Target, a bacterial DUF2188 domain-containing protein: MSLDKYHLSKKGENWQLKKEGNQRATETFEGTKSDAIKESSAHLKKGEGASLRIHKTDGKIQEERTYPRSKDPKSSKG

Starting antibody Fv: VH: QVQLVESGPALVKPTQTLTLTCSFSGFSMSRELVMLSWIRQPPGKALEWLALIYWNDDKYYSSSLKTRLTISKDTSKSQVVLTMTNMDPVDTATYYCARARKVIGTNSYILYLWGRGTLVTVSS VL: QPVLTQPPSASGTPGQRVTISCSGSSSNIGRNYVSWYQQVPGTAPKLLIYGDSLRHSGVPDRFSGSKSATSASLAISGLQSEDEADYYCAALDSTSPRELVFGGGTKLTVL

Predicted structure:
Amino acid sequence: MSLDKYHLSKKGENWQLKKEGNQRATETFEGTKSDAIKESSAHLKKGEGASLRIHKTDGKIQEERTYPRSKDPKSSKG
Amino acid sequence: QVQLVESGPALVKPTQTLTLTCSFSGFSMSRELVMLSWIRQPPGKALEWLALIYWNDDKYYSSSLKTRLTISKDTSKSQVVLTMTNMDPVDTATYYCARARKVIGTNSYILYLWGRGTLVTVSS
Amino acid sequence: QPVLTQPPSASGTPGQRVTISCSGSSSNIGRNYVSWYQQVPGTAPKLLIYGDSLRHSGVPDRFSGSKSATSASLAISGLQSEDEADYYCAALDSTSPRELVFGGGTKLTVL
């Protein structure tokens, strides 16, 4: 199974988390880049597996992280 | 820099209406998609959430106090205003405004920047 | 009266580990993320932990949070004198839109 691919990029004053192939952002939030990375990572770690491509403010890809499918069946909601 | 300053302190008589203003600087609510909240704390007691206002003017209130509360914003003055009717001595507290934001992947918000608070005393 | 239940006090000596519990219900902690606030006497609260276990910017890693079912816990390892403060847990309560509920607070004393 291929992993869902997400992009974290700056939009205006805010950051957006967007699934590749979607035209709308999955999440848009106010906060620092560090907060955006930390929270996106925590969000995607709980899912069915994903990769996260983190963009610089100029739009170029800074790094990519991969999150395998969560193995904890006890709670999928927080 | 980002700042929040509550008006006051205030001395209010029972039954009067309290009006508190949170003056903010260093950010734009609409440009940054910011929320502001009011929280109070009676002396020596716990924090109690009162209200929340979104940049798009959505408003939410404490279920126990909603009939007494009105929150509004005036973006031209960089202010958020809380009005609380029919004040009683039990409403004596420090009132805080706080900047709030949504946490990605959740329905939750956090109060990540607080004003210094303002004391409101209700006595006859 | 606070919706979330915390012990009213806790204490420890420098270097020890202290935990502070927060007990709620299925409508709050059971379905919503927990945050923790620190309040040094005479000052405004400040955010420590959110999303159950994420540290706010600038918070030392000796502070940690966890959640199980309808209870949450704040742990402070390597206790220091400046950790003496009141600690509040918070979570949304889904019985009302956007309603944030707090614990009663725990006064932490560093001996």

The site spans target helix residues D35, A36, K38, E39, S40, A42 and H43, strand residues L8, N14 and L17, and loop residues E13 and E27 to G31. It is largely acidic. Binder residues are marked HC (heavy chain) or LC (light chain) and numbered sequentially along each chain; residues without a chain label belong to the target. All structures and binding outcomes here come from computation, not experiment.

At the start, HC CDR-H3 forms salt bridges from HC R99 to E30, HC R101 to D35 and E39, and HC K102 to E27. HC CDR-H1 lies near E13, N14 and E30, while LC CDR-L2 meets the helix.

## Step 1: LC Y33K and Y50R

Predicted binding after LC Y33K and LC Y50R is much weaker. In the starting design, LC Y33 in CDR-L1 hydrogen bonds to K46, and framework residue LC Y50 hydrogen bonds to K38 and E39 while resting against E39. The variant cannot be placed reliably, so its contacts are unknown. Both replacements put positive charge near a target lysine, which may be unfavorable. The starting design remains the current lead.

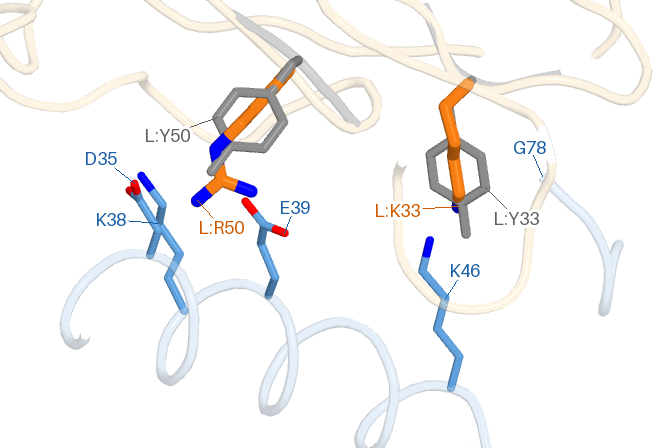
LC Y50R and Y33K, overlaid on the starting pose near D35, K38, E39 and K46, with old side chains gray, new ones orange and target residues blue. Throughout, dashed lines are the polar contacts of just the one model drawn; some don't hold up in repeat predictions, and the text doesn't count them.

## Step 2: HC L33A and LC L54F

Once the variant with HC L33A and LC L54F is modelled, the binder is expected to bind about as before. HC L33 in CDR-H1 lies against N14, whereas alanine only grazes N14, T28 and E30. LC L54 in CDR-L2 covers K38, E39 and A42; the flat phenylalanine ring retains only K38. HC R101 gains contact with F29 and HC I104 loses L17. These shifts appear tolerable together, but neither replacement is kept.

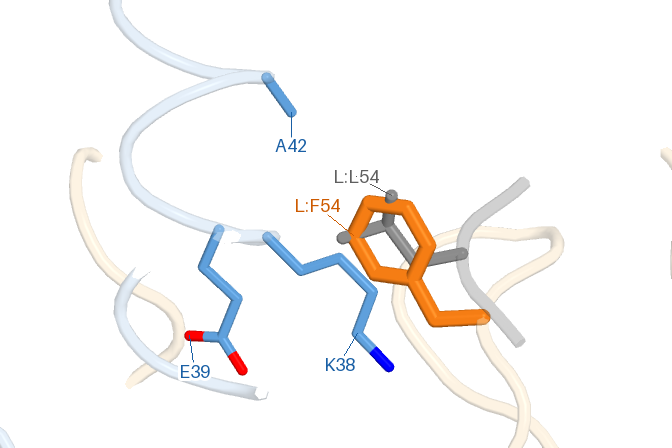
LC L54F beside K38, E39 and A42.

## Step 3: HC L33G, V103Y and Y112F

It is through HC L33G, V103Y and Y112F that the binder is next modified, and its predicted affinity rises sharply. Glycine gives up the N14 contact and only brushes E30. In CDR-H3, HC Y103 sits against E39 as valine did, and HC F112, lacking a hydroxyl, loses the hydrogen bond to E30.

Nearby, HC R31 gains hydrogen bonds to N14 and the E13 backbone and contacts E30, while acidic HC E32 no longer sits close to E30. Glycine may let CDR-H1 settle with less charge repulsion, and the ring at HC 103 may cover E39 better, but the contributions cannot be separated. This variant becomes the current lead.

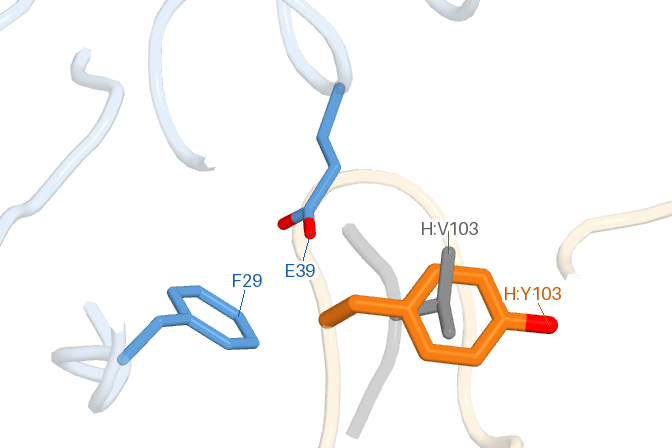
HC V103Y beside F29 and E39.

## Step 4: HC Y103F and LC Y33N

Here HC Y103F and LC Y33N are examined. Predicted binding is enhanced by the pair. Phenylalanine keeps the contact with E39, while the shorter asparagine loses the hydrogen bond to K46 and has no lasting partner. The contacts do not explain the gain, though they suggest that neither tyrosine hydroxyl is essential. Both replacements are carried forward.

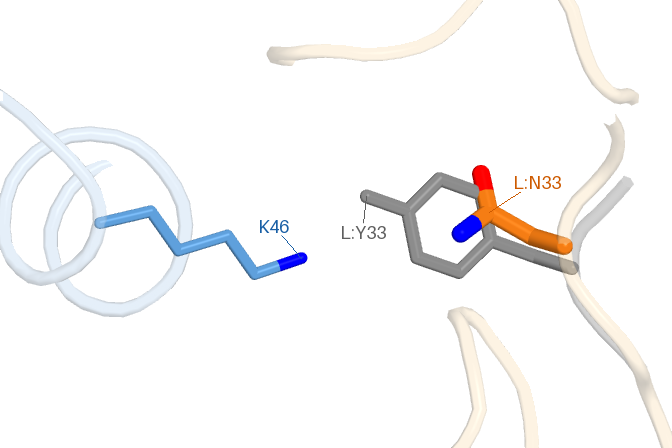
LC Y33N near K46.

## Step 5: HC T106S

The computed verdict on HC T106S is improved binding. Neither threonine nor serine at this CDR-H3 position contacts the target consistently. Removing the methyl group may ease the loop into its bound shape, but the contacts offer no direct explanation. The serine joins the current lead.

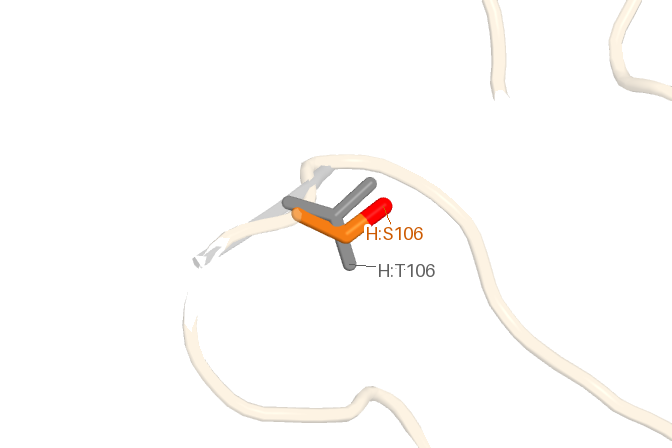
Close-up of HC T106S.

## Step 6: HC R31Y, G33Y and F103S

Predicted binding after HC R31Y, G33Y and F103S is far weaker. Tyrosine at HC 31 still lies against E13 but loses arginine's salt bridge and hydrogen bonds. HC Y33 reaches T28, and HC S103 still meets E39, with a much smaller side chain.

HC R101 and HC I104 gain contact with F29 and E27, respectively, but HC R101 loses its hydrogen bond to the E30 backbone, HC K102 leaves F29, and HC I104 leaves L17. Added bulk in CDR-H1 and lost bulk at HC 103 may both unsettle CDR-H3. The current lead is unchanged.

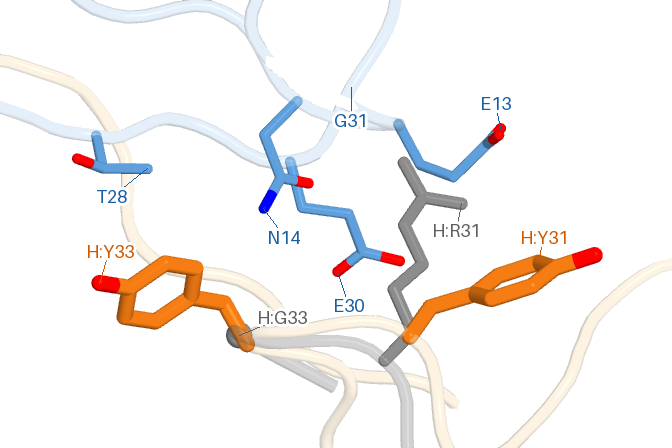
HC R31Y and G33Y near E13, N14, T28, E30 and G31.

## Step 7: HC R99Y and F103Y

Once HC R99Y and F103Y are introduced, the binder is predicted to hold the target more loosely. The salt bridge from HC R99 to E30 becomes a neutral hydrogen bond, although HC R31 now forms its own bridge to E30. HC Y103 keeps the E39 contact. The lost charge is a plausible cause, but the restored hydroxyl at HC 103 could also contribute. Neither replacement is retained.

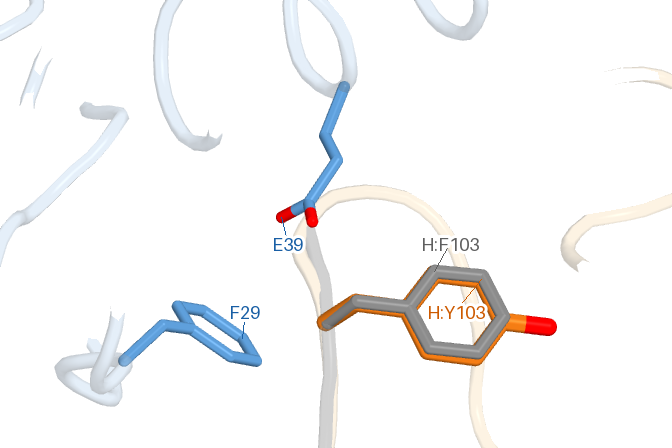
HC F103Y beside F29 and E39.

## Step 8: HC G105S and LC L54R

With HC G105S and LC L54R, the binder's computed affinity falls steeply. In the current lead, HC G105 in CDR-H3 skims H43 and LC L54 lies across K38, E39 and A42. No dependable bound arrangement emerges for the variant. Serine could restrict a turn that needs glycine, and arginine would replace a nonpolar contact with positive charge beside K38. The pair is discarded.

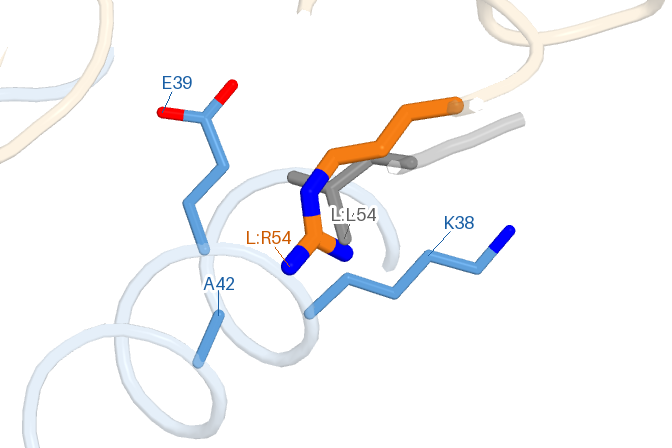
LC L54R near K38, E39 and A42.

## Step 9: HC F112D

Here HC F112D is examined, and predicted binding is diminished. Phenylalanine touches E30 only lightly; aspartate has no persistent target contact, and HC R101 loses its hydrogen bond to the E30 backbone. A carboxylate near E30 is probably repelled, and the ring may also help support CDR-H3. HC F112 stays.

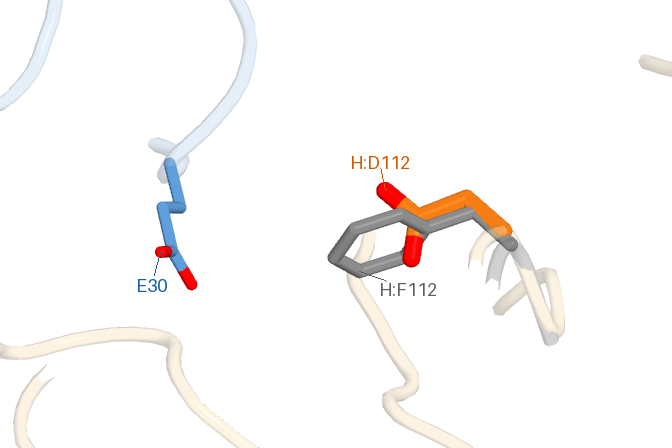
HC F112D near E30.

## Step 10: HC F103V, LC N33G and LC R98L

The computed verdict on HC F103V, LC N33G and LC R98L is reduced binding. Valine still meets E39, and neither LC position, in CDR-L1 or CDR-L3, engages the target before or after. HC R101 gains packing against D35 but loses its bond to the E30 backbone, and HC I104 no longer lies against E39. A smaller residue at HC 103 may brace its neighbors less well, though indirect LC effects remain possible. The current lead stands.

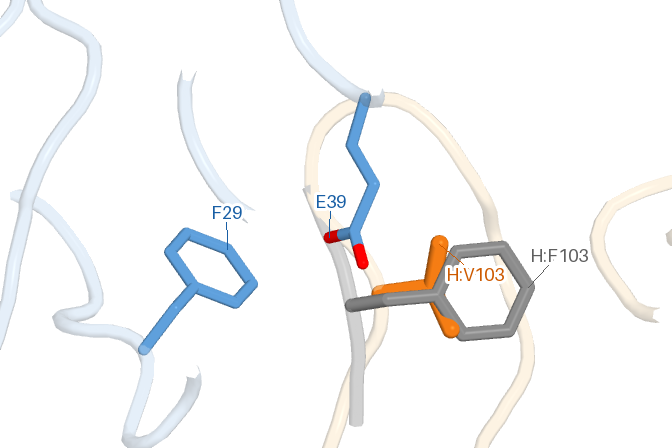
HC F103V beside F29 and E39.

## Step 11: HC V34S

Predicted binding after HC V34S is about the same. Valine and serine at this CDR-H1 position both make only marginal contact with E30, and the new hydroxyl gains no hydrogen bond to the target. The position appears to accept either small side chain, and valine is kept.

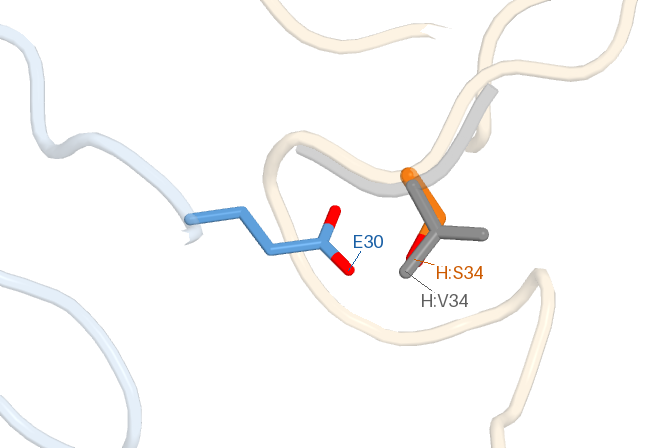
HC V34S near E30.

## Step 12: HC R31S, HC E32S and LC P97S

Once HC R31S, HC E32S and LC P97S are in place, the binder is predicted to bind much as before. HC S31 loses the arginine's contacts with E13, N14 and E30. HC S32 keeps the backbone hydrogen bond to N14 but drops the bond to T28. LC 97 in CDR-L3 stays out of contact.

The HC R31 network thus seems dispensable in this combination, perhaps because exposed polar contacts add little or because removing the acidic HC E32 compensates. The variant is not adopted.

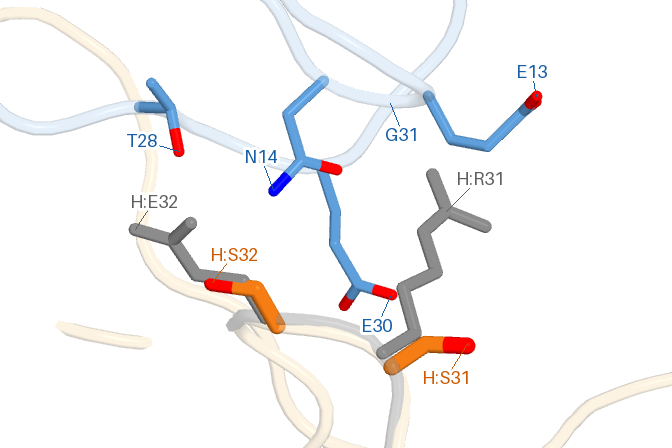
HC R31S and E32S near E13, N14, T28, E30 and G31.

## Step 13: HC R99H, F103Y and I104K

It is through HC R99H, F103Y and I104K that CDR-H3 is altered, and predicted affinity drops markedly. The variant's position on the target is too uncertain to assign contacts. In the current lead, HC I104 nestles against L17, F29, A36 and E39, and its backbone hydrogen bonds to E39. Lysine would bring charge into this largely nonpolar pocket, while histidine is unlikely to sustain the HC R99 salt bridge to E30. HC Y103, which met E39 in earlier variants, is a less likely main cause. None is kept.

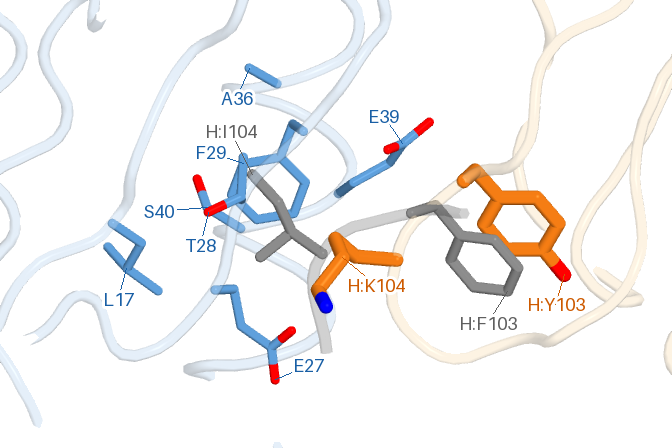
HC I104K and F103Y among L17, E27, T28, F29, A36, E39 and S40.

## Step 14: LC Y50H and S57Q

Here LC Y50H and S57Q are examined. Predicted binding is greatly diminished. Histidine still touches E39 but loses tyrosine's hydrogen bond to it and the contact with K38. In CDR-L2, LC 57 exchanges a glancing contact with K38 for similar ones with T32 and D35.

HC I104 shifts from L17 and A36 toward E27, S40 and H43, and HC K102 leaves F29. The shorter ring at LC 50 may fail to hold the helix in register with CDR-H3. The current lead is retained.

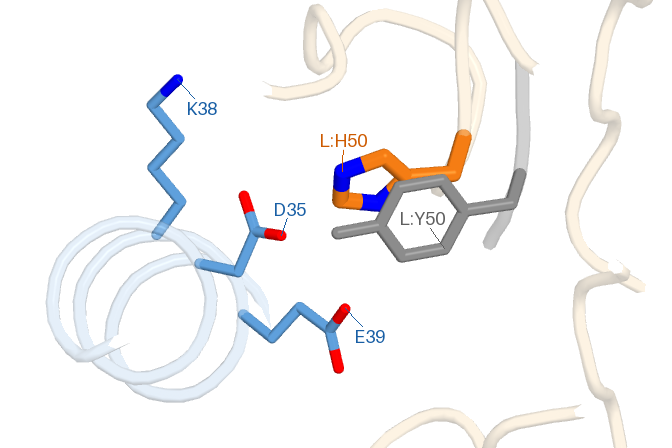
LC Y50H beside D35, K38 and E39.

## Step 15: LC Y50R

The computed verdict on LC Y50R alone is greatly reduced binding. Arginine forms salt bridges with D35 and E39 and lies against E39, but gives up the K38 contact. LC L54 also loses A42, LC R55 loses its backbone hydrogen bond to K38, and HC K102 loses F29.

HC R101 already pairs with these acids, so another arginine may add little while disturbing the fit. Together with steps 1 and 14, this suggests that tyrosine's shape and reach matter more here than charge. LC Y50 stays.

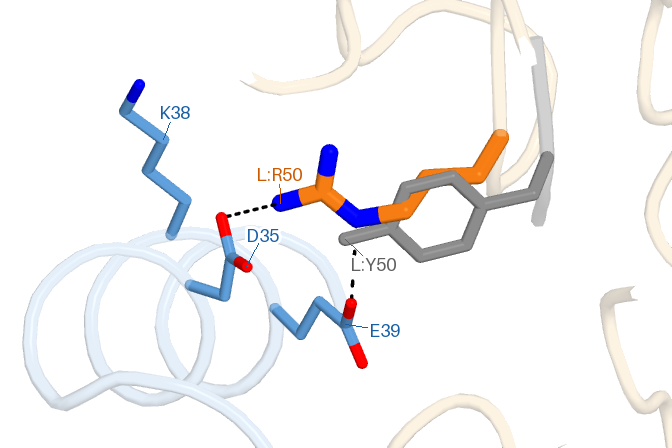
LC Y50R beside D35, K38 and E39.

## Step 16: HC R31Q, E32P and F103I

Predicted binding after HC R31Q, E32P and F103I is much weaker. Glutamine loses the HC R31 contacts, proline keeps the backbone hydrogen bond to N14 but not the bond to T28, and isoleucine still meets E39. HC R101 again loses its bond to the E30 backbone.

Similar CDR-H1 contact losses are tolerated in step 12, so proline's rigidity or the missing ring at HC 103 is the likelier cause. The current lead is unchanged.

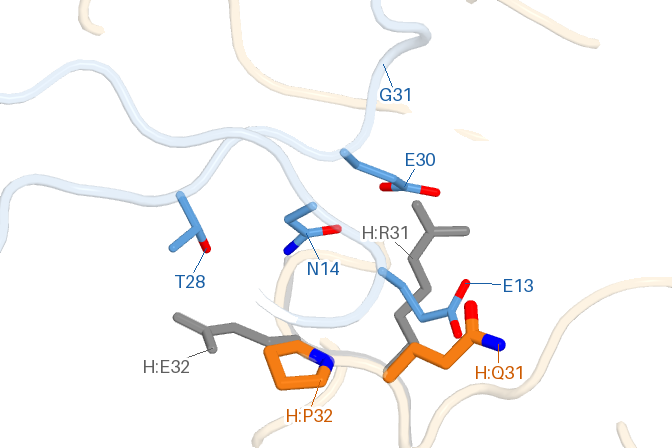
HC R31Q and E32P near E13, N14, T28, E30 and G31.

## Step 17: LC H56K and S57A

Once LC H56K and S57A are made, the binder is expected to bind about as tightly as before. Both CDR-L2 positions only graze K38, before and after, and HC I104 adds a contact with S40. These side chains appear too peripheral to matter much, and the replacements are not carried forward.

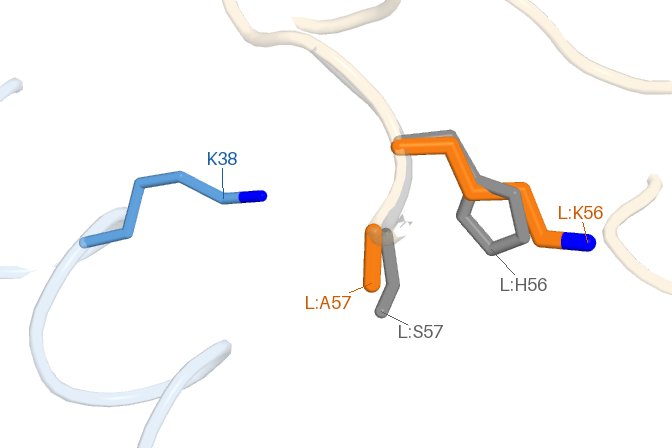
LC H56K and S57A near K38.

## The resulting design

The best design is the one reached in step 5: VH: QVQLVESGPALVKPTQTLTLTCSFSGFSMSREGVMLSWIRQPPGKALEWLALIYWNDDKYYSSSLKTRLTISKDTSKSQVVLTMTNMDPVDTATYYCARARKFIGSNSYILFLWGRGTLVTVSS VL: QPVLTQPPSASGTPGQRVTISCSGSSSNIGRNNVSWYQQVPGTAPKLLIYGDSLRHSGVPDRFSGSKSATSASLAISGLQSEDEADYYCAALDSTSPRELVFGGGTKLTVL

It carries HC L33G, V103F, T106S and Y112F, together with LC Y33N. It is predicted to bind far better than the starting design, and its interface is modelled with confidence.

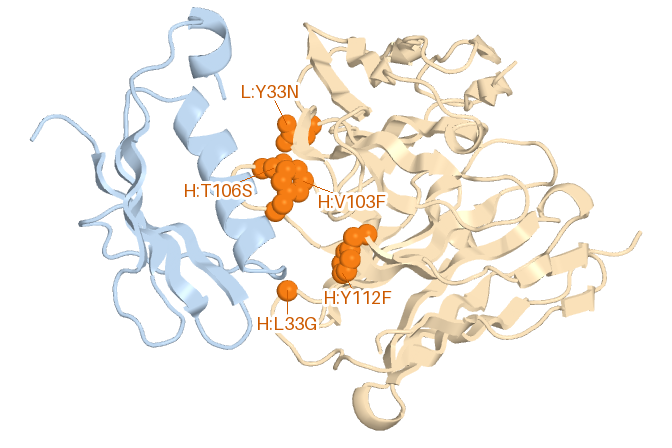
The whole final complex, with the target pale blue, the binder pale orange and side chains that differ from the start as orange spheres.

## What the predictions favor

The predictions favor a CDR-H3 that combines positive charge with a nonpolar center. HC R99, R101 and K102 pair with E30, D35/E39 and E27, and HC I104 fills the pocket by L17, F29 and A36. An aromatic ring, preferably phenylalanine, suits HC 103 against E39, although that position is never varied alone. The hydrogen bond from HC R101 to the E30 backbone is a useful sign of fit, since every step that reports its loss has weaker predicted binding.

On the helix, the predictions favor tyrosine at LC 50 and a nonpolar residue at LC 54, with the LC R55 backbone bonded to K38. Away from these core contacts, they favor serine at HC 106, phenylalanine over aspartate at HC 112 and, less certainly, glycine at HC 33 and asparagine at LC 33. HC 34, LC 56 and LC 57 tolerate some change, as do HC 31 and 32 when both become serine.

The clearest replacements to avoid are arginine at LC 50 and aspartate at HC 112. Combined replacements also argue against histidine at LC 50, charge at HC 104 or LC 54, loss of HC R99 or G105, bulk at HC 33 and proline at HC 32. Although the site is acidic, added salt bridges are not predicted to make up for a disturbed fit.